Client: An isoleucine lies among the glutamates of one helix in my target, vacuolar ATP synthase subunit F from Microsporidia. The target sequence is MDKRELVGIIAEEDMITGFEFTGLVRNVEKPNFIPVTPETPEEELEILFSEMVTREDIAIIFICDFAAEKIHNTIKKYNDVLPSILIIPSKQIKANKDI

My starting nanobody is QVQLQESGGGLEQAGDSLRLSCAASGLTFDNNLMGWFRQAPGKEREFVAYIIKKFNLTYYTNSVKGRFTISRDNAKNTVYLQMNSLKPEDTAVYYCARMSPYGNLRSAENVAYWGQGTQVTVSS

The two are predicted to dock like this:
């Protein structure tokens, strides 16, 4: 139980900055906060996600919606109890509606 | 301590098939991201293939797509490279590798652990 002390984040840089304001801990040696963009290739997202879900020190992984969509099939295949996977909305999607 | 041992190399004729094996030891070893590189005489080590264990996803360099298949046997903790339709250009020392997920995943500089290598020679 105390082994799973970290939160994993695969999201845009500004979203990661928001998480850091909540006091969540970033590990520099074994990164748990991974910035990505809508241009990040599917192959790279598959690697990052697969490595993070195999970690025993992470309890929850937040992944932004555009990244989750690119690797949707892989997320569907994920069936472990921990870490939990939570999909979070990208800010860029909402901006398009009002322009 | 992580140890990677390749086997199965040899002399083949063009068009033949050969299967390489990589036995991994060190039971605390994280082997989620394993791959194969090769080094032809006078050249740098180049990426051939890797496999993501967690989701059984595979990736290949373009020159081997459709001819080579990477696979694994979790019970034996072994990674395989099935090499079909061999060409003289495939002649190289083949290395099993444990790759780091951070950085260029197809670069030999991004390899955490190397095996000792096994020679594959393909004659025309």

How do they meet?

Consultant: All structures and outcomes here are computed, and none is measured. That isoleucine, target I47, touches binder L33, Y50, I52 and L105. Binder F55 rests against a largely nonpolar patch, while binder K54 and R106 form salt bridges with target D80 and E43.

Client: The first step is S107→Y, in the binder's CDR3. What happens?

Consultant: By the model, it is far less likely to bind. S107 has no steady target contact, yet the variant has no reliable pose. The contacts leave this unexplained.

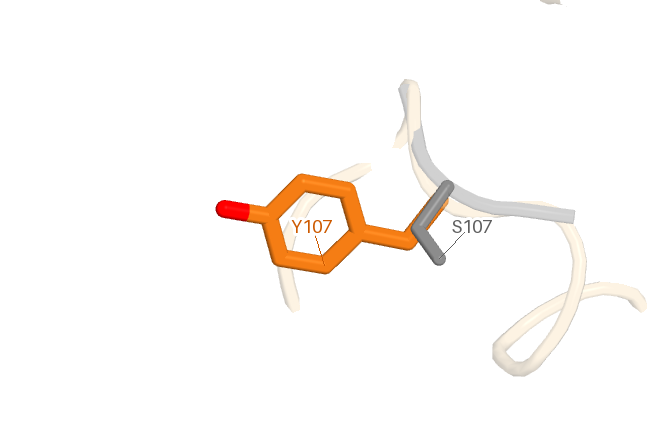
S107→Y overlaid on the earlier pose, with no target residue near enough to draw; close-ups show old side chains gray, new ones orange and target residues blue. Only one of the repeated predictions is pictured each time, with dashes for its possible hydrogen bonds; the description keeps to bonds found in a majority of the models.

Client: And Y102→R, in the same loop?

Consultant: The predicted chance of binding falls sharply. Y102 lies against target P31, and with arginine the model cannot place the binder confidently. Aromatic rings pack well on proline, which a flexible, charged chain probably cannot imitate.

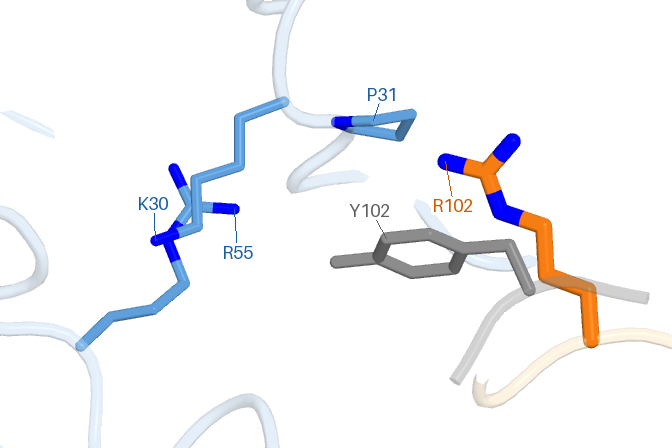
Y102→R with target K30, P31 and R55.

Client: What about I52→S, in CDR2?

Consultant: Binding becomes much less likely in the model. I52 packs against target E46 and I47, whereas the serine variant has no dependable pose. Serine may be too short to replace that contact.

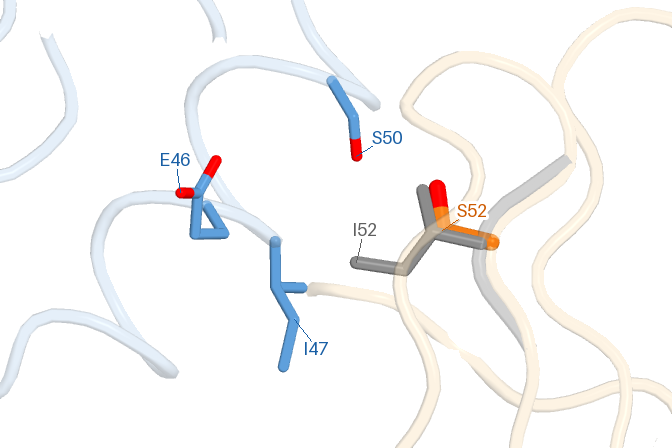
I52→S overlaid on the earlier pose, with target E46, I47 and S50.

Client: How does L33→K fare, in CDR1?

Consultant: It is predicted to be far less likely to bind. L33 makes a hydrophobic contact with target I47, and lysine leaves the pose uncertain. Despite the glutamates nearby, a charge seems ill suited to this spot.

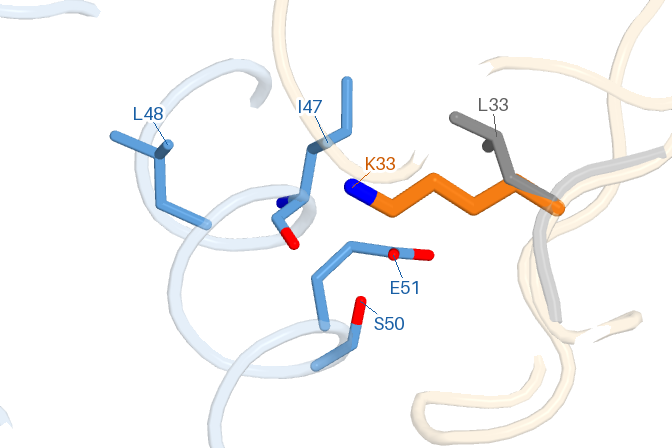
L33→K overlaid on the earlier pose, with target I47, L48, S50 and E51.

Client: Next door, N32→G?

Consultant: The modelled odds of binding drop steeply. N32 hydrogen-bonds to target S50 and E51. Glycine has no side chain to offer them and may loosen the loop, and no trustworthy pose emerges.

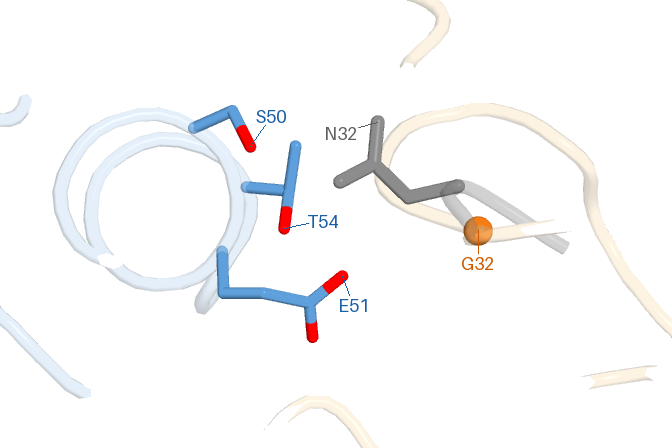
N32→G overlaid on the earlier pose, with target S50, E51 and T54.

Client: Back in CDR2, what does F55→E do?

Consultant: It makes binding far less likely, by the model. F55 nestles against target F49, S50, V53, T74 and Y78, while the glutamate variant cannot be placed with confidence. Burying a carboxylate there would presumably be costly.

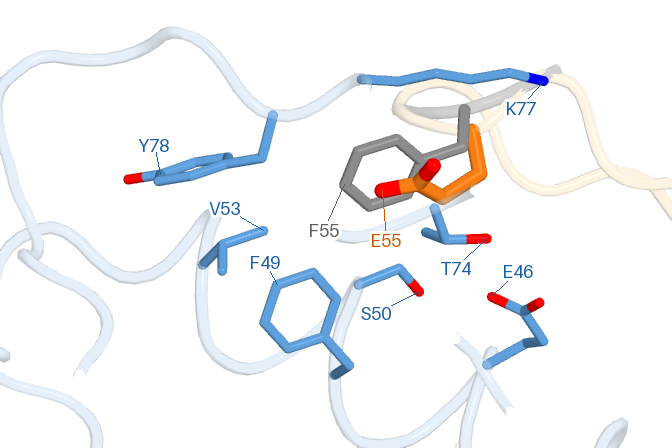
F55→E overlaid on the earlier pose, with target E46, F49, S50, V53, T74, K77 and Y78.

Client: And F55→L?

Consultant: This too is much less likely to bind, the model says, and its pose is unresolved. Leucine is hydrophobic but smaller and not flat, which suggests that the patch around target F49 and Y78 needs the ring's size or shape.

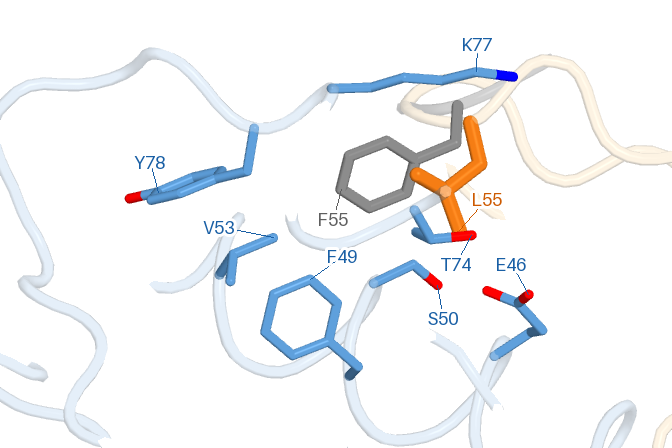
F55→L overlaid on the earlier pose, with target E46, F49, S50, V53, T74, K77 and Y78.

Client: What comes of Y50→I, also in CDR2?

Consultant: The model rates it less likely to bind. Binder Y50 hydrogen-bonds to target E43 and packs against E43 and I47. Isoleucine merely grazes I47, so it seems to give up those contacts without compensation.

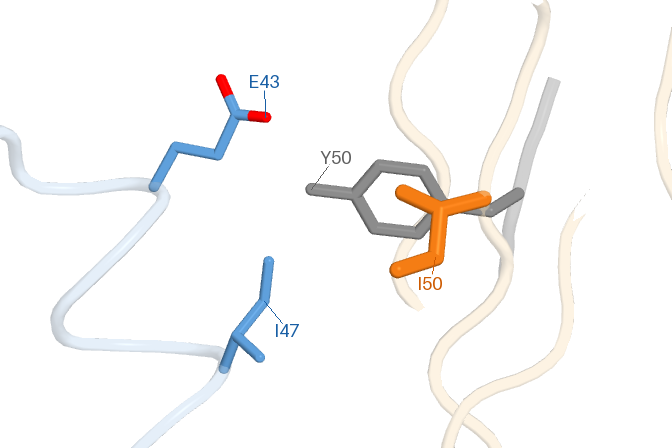
Y50→I with target E43 and I47.

Client: How about L33→Q?

Consultant: Predicted binding is far less likely. Leucine's contact with target I47 gives way to an uncertain pose. Since neutral glutamine fares as poorly as lysine, the likely problem is polarity beside I47, beyond charge alone.

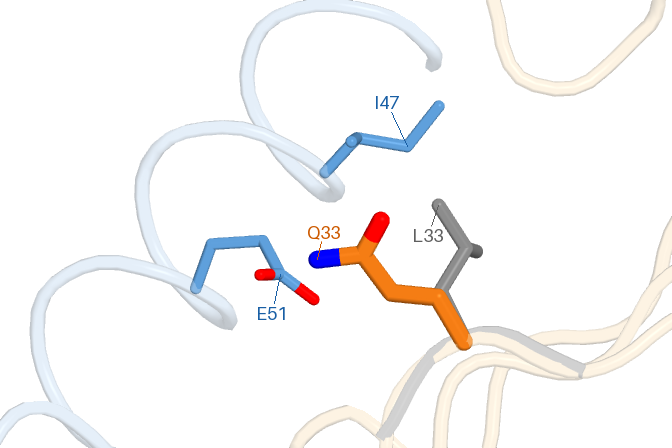
L33→Q overlaid on the earlier pose, with target I47 and E51.

Client: And D30→S, in CDR1?

Consultant: Its prospects of binding shrink greatly in the model. D30 sits near target E51, a like charge, so serine might be expected to relieve repulsion. Instead the variant has no settled pose, and the contacts do not say why.

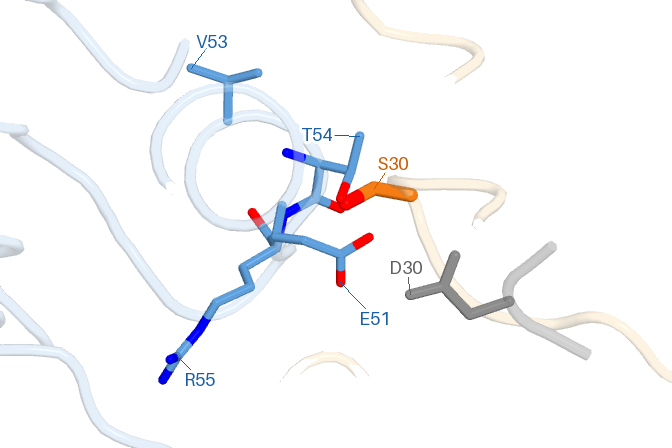
D30→S overlaid on the earlier pose, with target E51, V53, T54 and R55.

Client: What does the model make of F55→N?

Consultant: It finds binding much less likely and offers no firm pose. A small polar amide probably cannot cover target F49, V53 and Y78 as the ring does. Charged, aliphatic and polar replacements all point to a need for aromatic bulk.

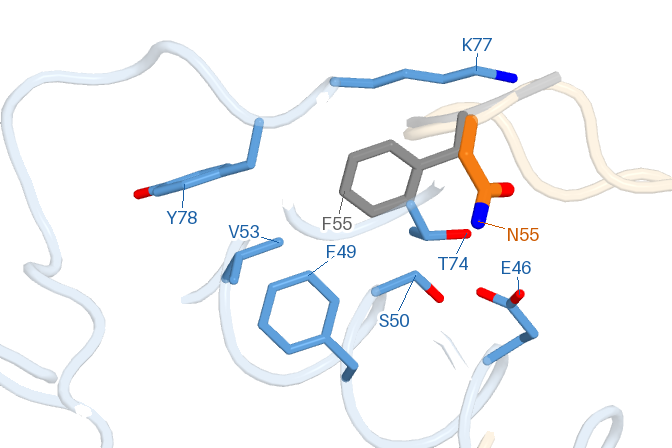
F55→N overlaid on the earlier pose, with target E46, F49, S50, V53, T74, K77 and Y78.

Client: And N32→Y?

Consultant: That variant is far less likely to bind, as modelled. Asparagine's hydrogen bonds to target S50 and E51 give way to no dependable arrangement. With glycine also losing, the position seems to need a compact polar group with the right reach.

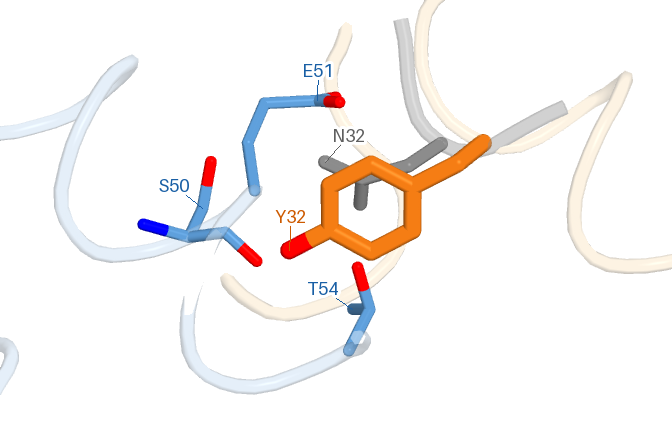
N32→Y overlaid on the earlier pose, with target S50, E51 and T54.

Client: What about Y50→A?

Consultant: It is more likely to bind, by the model, and becomes the incumbent. Alanine gives up tyrosine's contacts with target E43 and I47 and makes no steady ones itself. Elsewhere, binder Y59 gains a hydrogen bond to target E46, while binder I52 loses contact with E46 and binder K54 with target Y78. Isoleucine also sheds the tyrosine's bond and loses, so perhaps only a very small side chain lets the neighbours resettle.

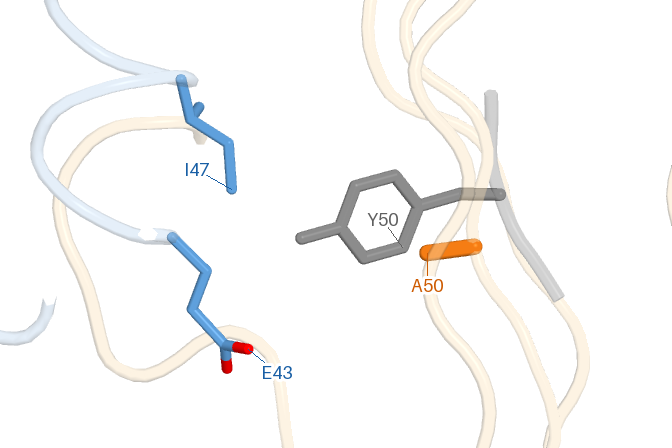
Y50→A with target E43 and I47.

Client: With A50 carried forward, the next step is I52→D. What follows?

Consultant: The predicted likelihood of binding rises, making this the new incumbent. Isoleucine's packing on target I47 is exchanged for a hydrogen bond from aspartate to target S50, and binder L105 also leaves I47. A carboxylate is a good partner for a hydroxyl, which may outweigh the nearby negative charges. The earlier serine may lack the reach or charge, though that variant still has binder Y50.

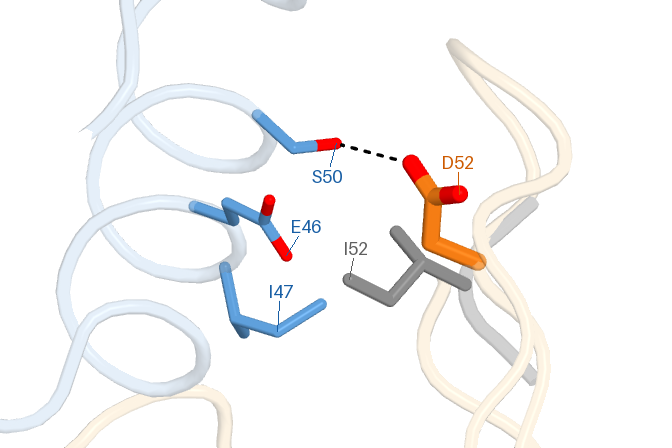
I52→D with target E46, I47 and S50.

Client: On top of both mutations, P101→T in CDR3?

Consultant: Binding is far less likely, according to the model. Threonine packs on target E51 just as proline does, and binder L105 even regains target I47. The contacts do not account for the loss, but proline's rigidity may hold the loop in shape.

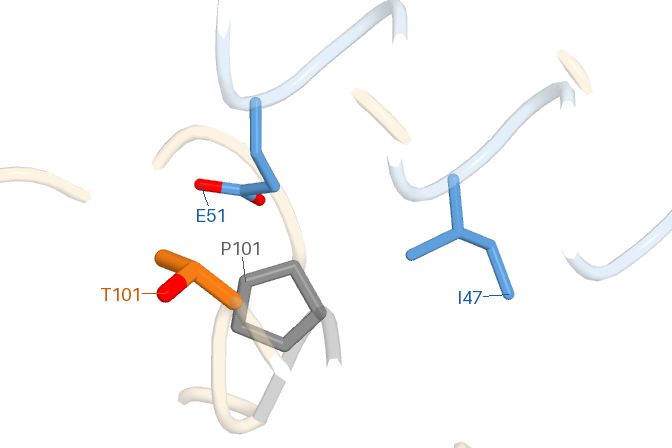
P101→T with target I47 and E51.

Client: And D52→G?

Consultant: The model sees a much lower chance of binding than for the incumbent. Glycine removes the side chain that bonds to target S50, and the pose becomes uncertain. Like serine, it may be too small to reach the helix usefully.

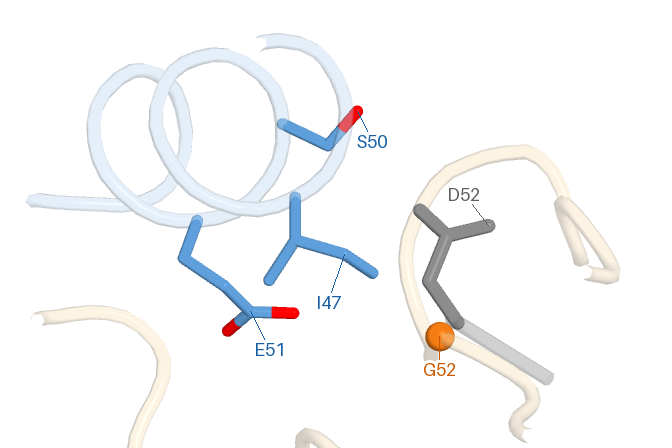
D52→G with target I47, S50 and E51.

Client: Which design comes out best overall?

Consultant: The one carrying Y50→A + I52→D. By the model it is far more likely to bind than the start, and its interface is confidently predicted. Its sequence is QVQLQESGGGLEQAGDSLRLSCAASGLTFDNNLMGWFRQAPGKEREFVAAIDKKFNLTYYTNSVKGRFTISRDNAKNTVYLQMNSLKPEDTAVYYCARMSPYGNLRSAENVAYWGQGTQVTVSS

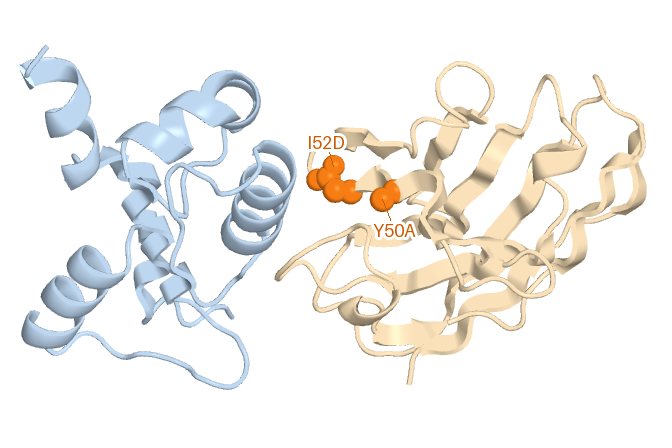
The final complex, with the target pale blue, the binder pale orange and side chains that differ from the start as orange spheres.

Client: So what does this target want from a binder?

Consultant: The predictions favor an aromatic ring at binder position 55, against target F49, V53 and Y78, and a hydrophobic side chain at 33, on target I47. They favor aspartate at 52 to bond with target S50, alongside a small alanine at 50. Binder Y102 covers target P31, I34 and L48 in the final model. Binder K54 and R106 pair with target D80 and E43, and binder Y59 bonds to target E46, though no mutation tests these.

They also favor keeping binder D30, N32, P101 and S107, even where contacts give no clear reason. They disfavor polar side chains at 33, non-aromatic ones at 55, isoleucine at 50, serine or glycine at 52, and arginine at 102.